Researcher: The target is a tautomerase cis-CaaD-like domain-containing protein.

Target sequence: MPRWLIQHSPNTLTPEEKSHLAQQITQAYVGFGLPAFYVQVHFIEQPAGTSFIGGEQHPNFVALTIYHLARTMTSDEQRQGFLKRIDAFLTPMFEPKGIDWEYFVTEAPRDLWKINGLAPPAAGSEEEKVWVRENRPVRF

Starting minibinder: NNILDDPEDAAFYFSVFLDDAVANGLTEEEALEAYLEYLEAHGYDVEKRRKLADEYFAERERRR

Predicted starting complex, target first:
């Protein structure tokens, strides 16, 4: 369930840049031991004239909202390490283009989470191993 | 291209999985086994899997 909502000004990201970023994000969460299909990345292009930063229109802005499940990365070290690695993806893509960007991570309750009507299995469980190998929700 | 090529990154990713699996009732040994199975299912190299675990536990010992 890592879900990234990436709202951006018109013409700020090419299809190739979007695809590359989505792939980098997915690989990071695979490294955390998640099924790849848990990772969602949605690019949402704002219509011209509909994005205001500090009360003024901004032609070159990216706002990212990152949803995680509660109790992930429980230490300050893990949280800072995560942000460091997110910055490693975003800075090279945005800074050279003069894009201003902002993100934050928010948490959803794990027990209020369903995929295709199924409760996702616990981390490291035998059921989760099947979901990883099949790369889809599996009913047992 | 491989997020596990950098030992510091590899240790970080493993530590997050380990803590979550242990919080869900696995022992550290069970969590390591599950993690290695996940990485193998994703196509990662067995030798790199072992290096991840070794470096994490070695670094943790130095911090105790």
């Amino acid at each position: 369930m890592p879900r990234w909502l990436i709202q951006h000004s018109p013409n700020t990201l090419t299809p190739e840049e979007k695809s590359h970023l989505a792939q980098q994000i997915t690989q990071a969460y695979v490294g955390f031991g998640l099924p790849a299909f848990y990772v969602q990345v949605h690019f949402i292009e704002q219509p011209a004239g509909t994005s205001f930063i500090g009360g003024e229109q901004h032609p070159n802005f990216v706002a990212l909202t990152i949803y995680h499940l509660a109790r992930t990365m429980t230490s300050d070290e893990q949280r800072q390490g995560f942000l460091k690695r997110i910055d490693a993806f975003l800075t090279p893509m945005f800074e050279p283009k003069g894009i201003d960007w902002e993100y934050f991570v928010t948490e959803a309750p794990r027990d209020l989470w369903k995929i295709n009507g199924l409760a996702p299995p616990a981390a490291g469980s035998e059921e989760e191993k099947v979901w990883v190998r099949e790369n889809r929700p599996v009913r047992f | 291209n491989n997020i596990l090529d950098d030992p510091e990154d590899a240790a970080f990713y493993f530590s997050v999985f380990l803590d979550d699996a242990v919080a869900n009732g696995l022992t550290e040994e069970e969590a390591l086994e599950a993690y290695l199975e996940y990485l193998e299912a994703h196509g990662y190299d067995v030798e790199k899997r072992r290096k991840l675990a070794d470096e994490y536990f070695a670094e943790r010992e130095r911090r105790r």

Modeller: All structures and binding effects here are computed predictions, not experimental measurements.

Researcher: What happens with the binder substitutions A41V and H42Y?

Modeller: Ala41 rests against target Arg133. His42 touches target Val30, Pro35, Ala36 and Val132 and hydrogen-bonds to the Leu34 backbone. The pair is computed to be favorable, and this mutant becomes the incumbent, the design to build on and compare against. Val41 meets target Val132, while Tyr42 bonds to the backbones of both Leu34 and Ala36. Tyrosine's longer reach may help, though the two effects cannot be separated.

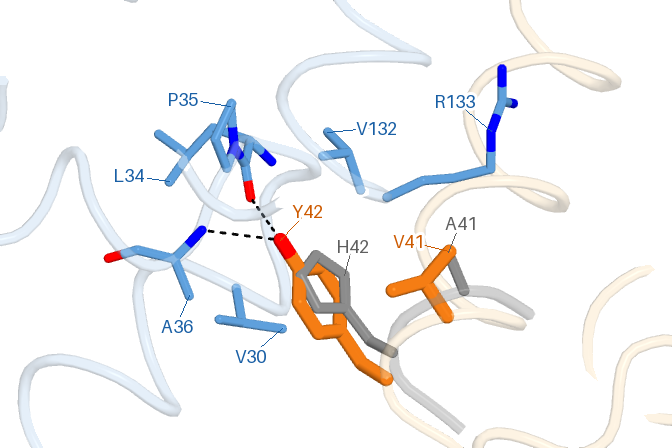
H42Y and A41V near target Val30, Leu34, Ala36 and Val132, with old side chains gray, new ones orange and target residues blue. Each close-up shows one of several predicted models, with close polar atoms joined by dashes; the discussion ignores those that don't recur across predictions.

Researcher: And Y42S?

Modeller: Tyr42, in the binder's second helix, lies against target Val30, Ala36 and Val132 while making those two bonds. Serine is predicted to destabilize the complex, so tyrosine stays. Ser42 only grazes Val30 and is probably too short to fill the site or reach the backbone.

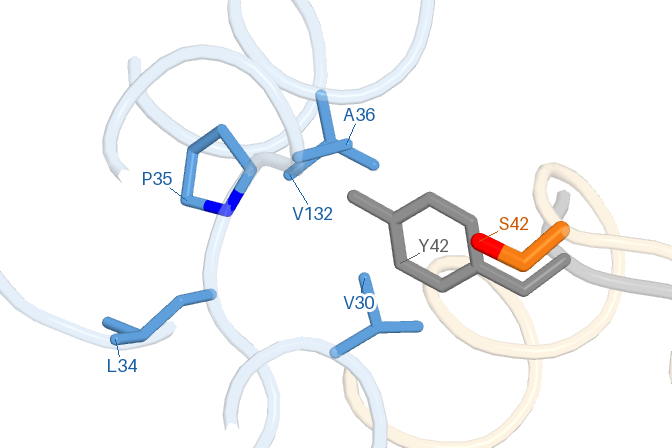
Y42S beside target Val30, Leu34, Ala36 and Val132.

Researcher: What about D9N with Y13F, in the first helix?

Modeller: Asp9 forms a salt bridge with target Arg85, and Tyr13 contacts target Gly31, Phe32 and Arg85. This mutant is predicted to stabilize the complex and takes over as incumbent. Asn9 hydrogen-bonds to Arg85, and Phe13 adds target Ala28 to the ring's contacts. A ring without a hydroxyl may suit this largely nonpolar patch, but either substitution could be responsible.

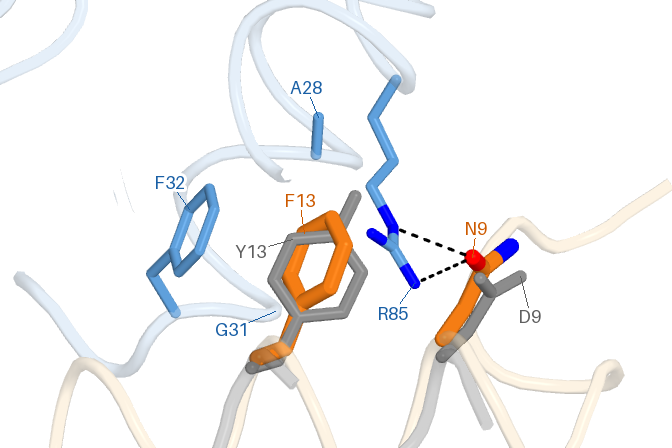
Y13F and D9N with target Ala28, Gly31, Phe32 and Arg85.

Researcher: How does Y38N fare?

Modeller: From the second helix, Tyr38 touches target Gly33, Leu34, Lys129 and Val132, and bonds to Glu128 and the Gly124 backbone. The substitution is computed to be about neutral and is not kept. Asn38 retains Val132 and the Glu128 bond, and bonds to the Gly33 backbone, perhaps offsetting the lost ring.

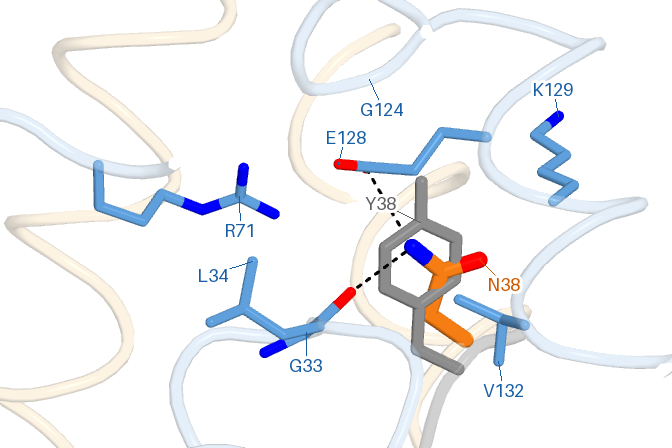
Y38N among target Gly33, Gly124, Glu128 and Val132.

Researcher: Suppose E37R and Y42Q come together.

Modeller: Glu37 forms salt bridges with target Lys129 and Arg133, and Tyr42 spans target Val30, Ala36 and Val132. The combination is computed to be strongly unfavorable, leaving the incumbent in place. Arg37 finds no lasting partner, and Gln42 keeps only Val30. Charge repulsion plausibly compounds the loss of tyrosine's packing and backbone bonds.

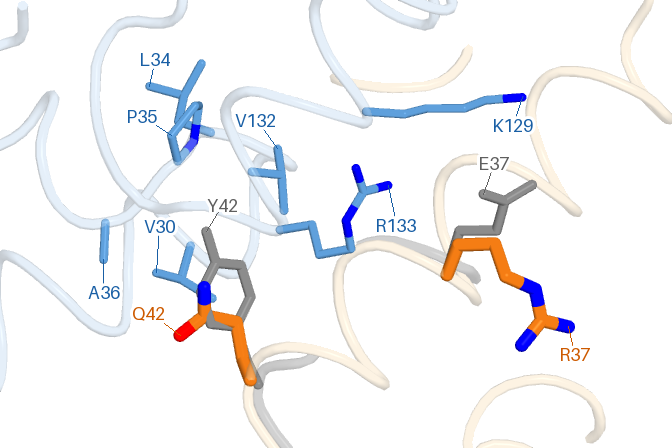
Y42Q and E37R near target Val30, Ala36, Lys129 and Arg133.

Researcher: What do S15N and N24L do?

Modeller: In the first helix, Ser15 brushes target Gln78, and Asn24 has no steady contact. Together they are predicted to destabilize the complex, and neither is kept. Yet Asn15 hydrogen-bonds to Gln78 and Leu24 meets target Ala122 and Ala123, so the contacts do not explain the result.

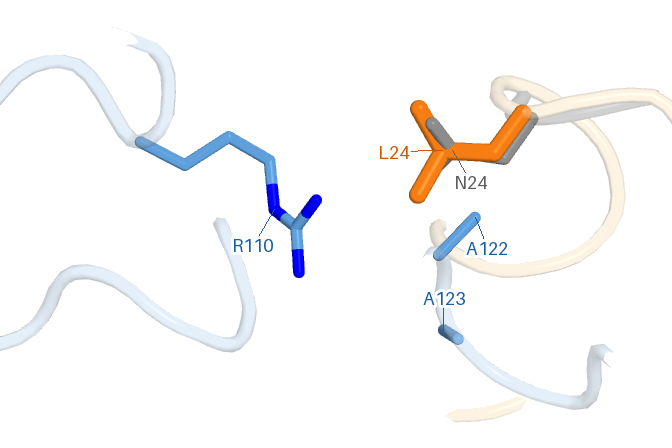
N24L beside target Ala122 and Ala123.

Researcher: And F13D with F17Y?

Modeller: Phe13 covers target Ala28, Gly31, Phe32 and Arg85, while Phe17 lies on target Phe32 and Gly33. This pair is predicted to destabilize the complex greatly, so both phenylalanines stay. Asp13 gains a salt bridge to Arg85 but loses Ala28, Tyr17 keeps only Phe32, and binder Asn9 loses its Arg85 bond. Placing a carboxylate against nonpolar surface is a likely cost, though Tyr17 may contribute.

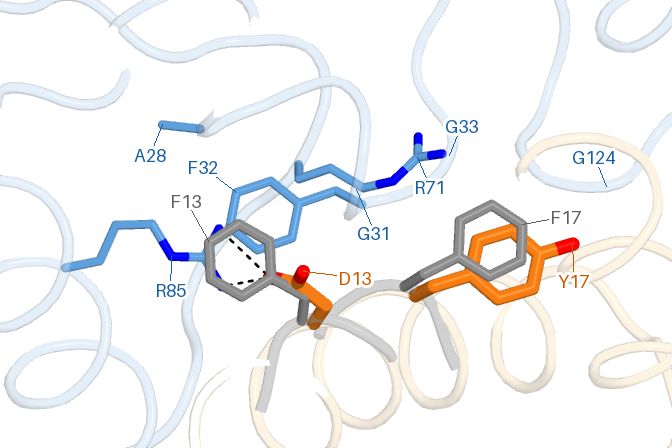
F13D and F17Y with target Ala28, Gly31, Phe32, Gly33 and Arg85.

Researcher: What about D20N?

Modeller: Asp20, in the first helix, leans on target Arg71 and hydrogen-bonds to the Thr72 backbone. The amide is computed to be favorable and enters the incumbent. Asn20 keeps both contacts, while binder Phe17 reaches target Gly124 and binder Asn24 bonds to the target's Ala123 backbone. A neutral group may make the same bond at a lower cost of shedding water.

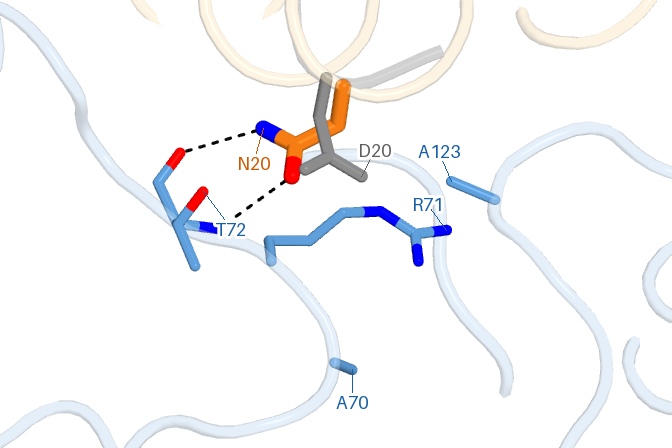
D20N beside target Arg71, Thr72 and Ala123.

Researcher: How do E8W and A34Q compare?

Modeller: Glu8 only skims target Lys84 and Arg85, as Ala34 does target Gly124 and Lys129. The mutant is computed to be unfavorable and is set aside. Both new side chains engage those neighbors more fully, and Gln34 bonds to the Gly124 backbone. However, binder Phe17, Asn24 and Tyr35 each lose a contact, so the added bulk may disturb the fit.

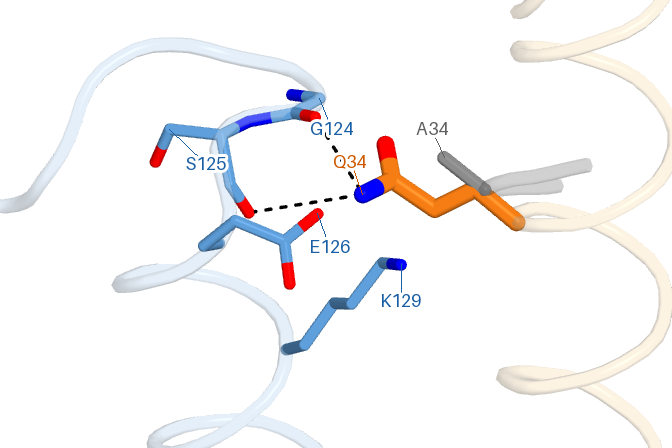
A34Q near target Gly124, Ser125 and Lys129.

Researcher: What does Y42M give?

Modeller: Tyr42 has its three nonpolar partners and its bonds to the target's Leu34 and Ala36 backbones. Methionine is predicted to destabilize the complex, and the incumbent stands. Met42 touches only target Val30 and makes neither bond, suggesting that hydrophobicity alone is insufficient here.

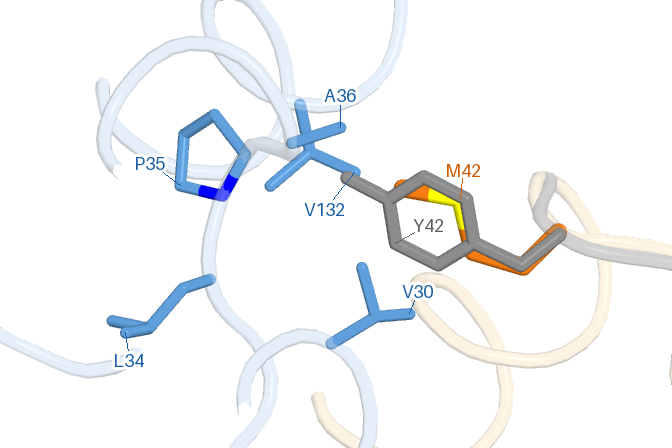
Y42M among target Val30, Leu34, Ala36 and Val132.

Researcher: And F13R plus Y35F?

Modeller: Phe13 sits on target Ala28, Gly31 and Phe32. Tyr35, in the second helix, touches target Phe32 and Gly33 and bonds to the Gly31 backbone. The pair is computed to be highly unfavorable and is dropped. Arg13 keeps the same neighbors, while Phe35 retains only Phe32. Charge on a nonpolar patch, the missing hydroxyl bond, or both could account for it.

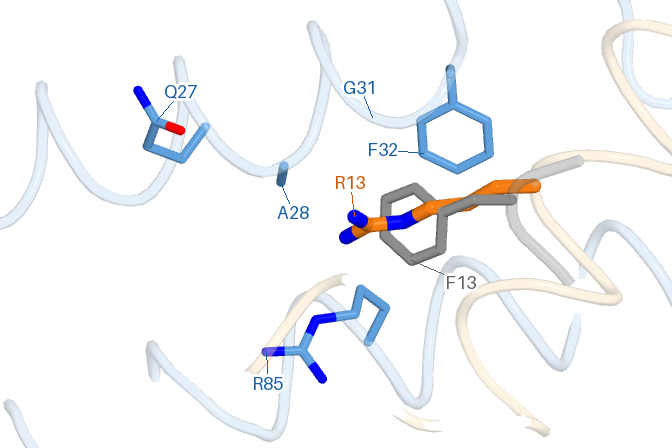
F13R against target Ala28, Gly31 and Phe32.

Researcher: What follows from E8R with Y42W?

Modeller: Glu8 lightly touches target Lys84 and Arg85, and Tyr42 bonds to target Leu34 and Ala36. These substitutions are predicted to destabilize the complex and are not carried forward. Arg8 makes a backbone hydrogen bond with Arg85. Trp42 contacts target Val30, Ala36 and Asn135 but gives up Val132 and both bonds, so a larger ring may be a poor stand-in for the phenol.

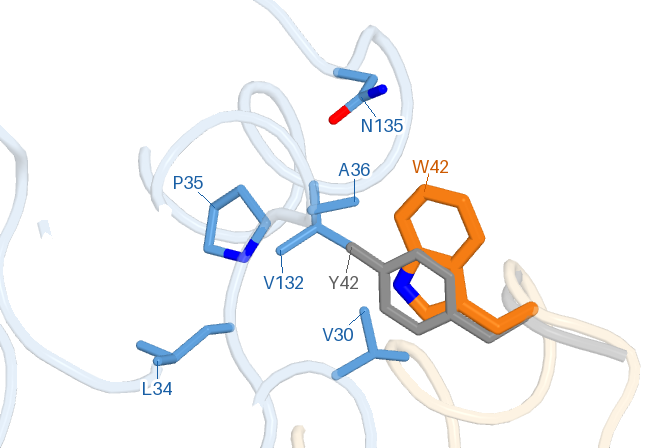
Y42W near target Val30, Ala36, Val132 and Asn135.

Researcher: How about A21T?

Modeller: Ala21, in the first helix, just reaches target Ala123. Predicted stability is essentially unchanged, so alanine remains. Thr21 sits more firmly on Ala123, but contacts lost by binder Ser15, Phe17 and Asn24 may cancel that gain.

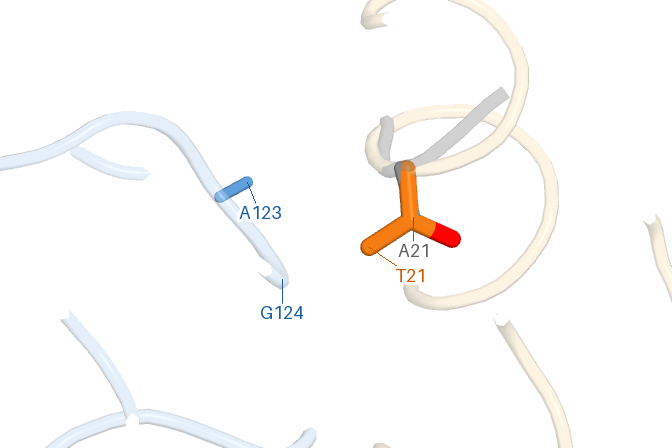
A21T beside target Ala123 and Gly124.

Researcher: And N2Y with E8D?

Modeller: Asn2, in the opening loop, grazes target Gln27, and Glu8 is marginally in contact with target Lys84 and Arg85. The computed effect is roughly neutral, and the incumbent holds. Tyr2 has no stable partner, while Asp8 makes a backbone hydrogen bond with Arg85. Both side chains seem peripheral.

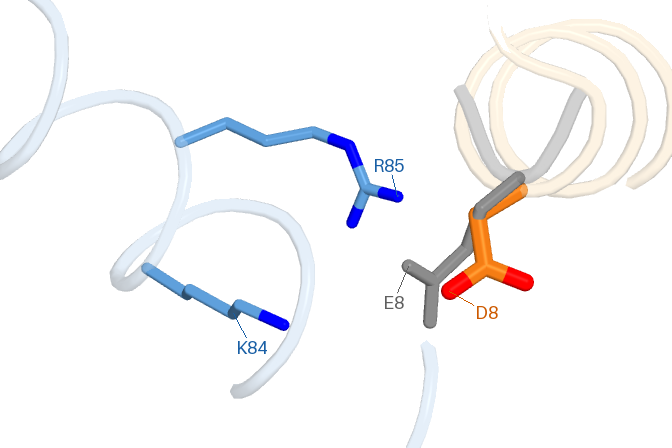
E8D near target Lys84 and Arg85.

Researcher: What happens with F12W and A34Y?

Modeller: Phe12 nestles among target Phe32, Gln78, Gly81, Phe82 and Arg85, while Ala34 brushes target Gly124 and Lys129. The mutant is predicted to destabilize the complex severely and is discarded. Trp12 keeps the same partners, and Tyr34 adds packing and a bond to target Glu128. Binder Ser15, Phe17 and Tyr35 lose contacts, which hints at crowding but does not clearly explain so large an effect.

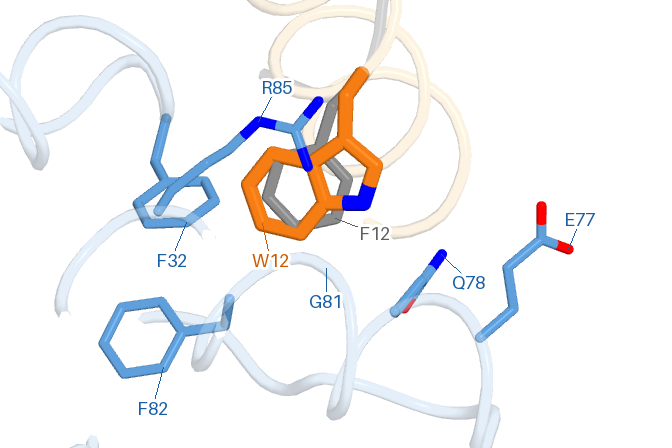
F12W among target Phe32, Gln78, Gly81, Phe82 and Arg85.

Researcher: What about N20Q with N24I?

Modeller: Asn20 touches target Arg71 and bonds to the Thr72 backbone; Asn24 touches target Ala122 and bonds to the Ala123 backbone. The change is computed to be unfavorable, so both asparagines stay. Gln20 adds another bond to Thr72, whereas Ile24 contacts both alanines without a hydrogen bond. Losing that bond, along with contacts at binder Ser15, Tyr35 and Val41, may outweigh the gain.

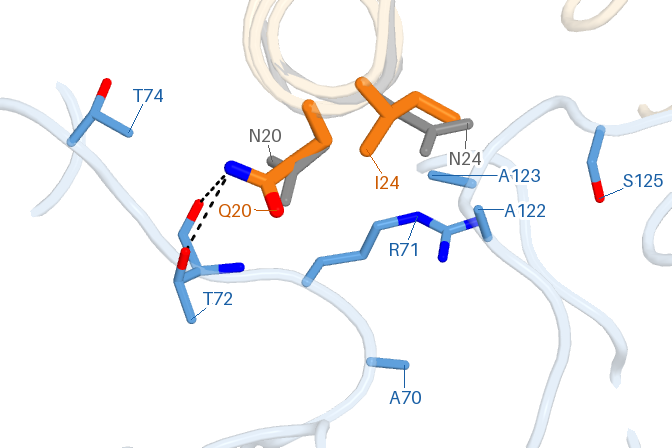
N20Q and N24I with target Arg71, Thr72, Ala122 and Ala123.

Researcher: Which design is best overall?

Modeller: The incumbent carrying D9N, Y13F, D20N, A41V and H42Y. Together these are computed to be strongly favorable relative to the start, and the interface is predicted with confidence.

Final sequence: NNILDDPENAAFFFSVFLDNAVANGLTEEEALEAYLEYLEVYGYDVEKRRKLADEYFAERERRR

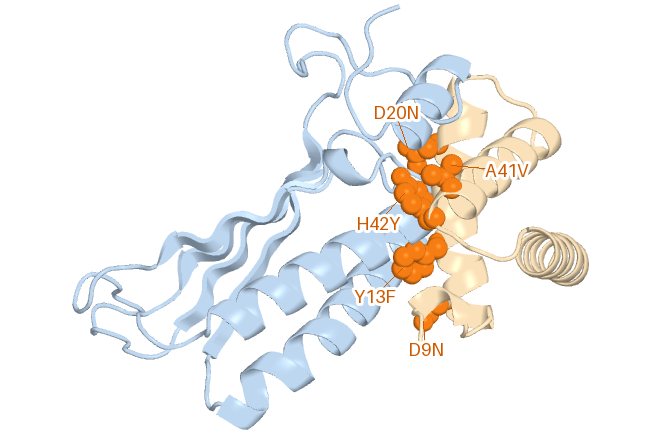
The whole final complex, with the target pale blue, the binder pale orange and side chains that differ from the start as orange spheres.

Researcher: What does this target want from a binder?

Modeller: The predictions favor aromatic packing around target Phe32, supplied by binder Phe12, Phe13, Phe17 and Tyr35, together with hydrogen bonds to exposed target backbone. The clearest preferences are tyrosine at binder position 42, which both packs and bonds to target Leu34 and Ala36, and asparagine over aspartate at 20, facing target Thr72. Binder position 38 makes many contacts but accepts either tyrosine or asparagine.

Paired substitutions give less certain support for keeping binder Asn9, Asn24, Val41, the Tyr35 hydroxyl, and Glu37 opposite target Lys129. The predictions argue against serine or methionine at 42 and, again only from pairs, against glutamine or tryptophan there, charge at 13, positive charge at 37, and extra bulk at 12 or 34.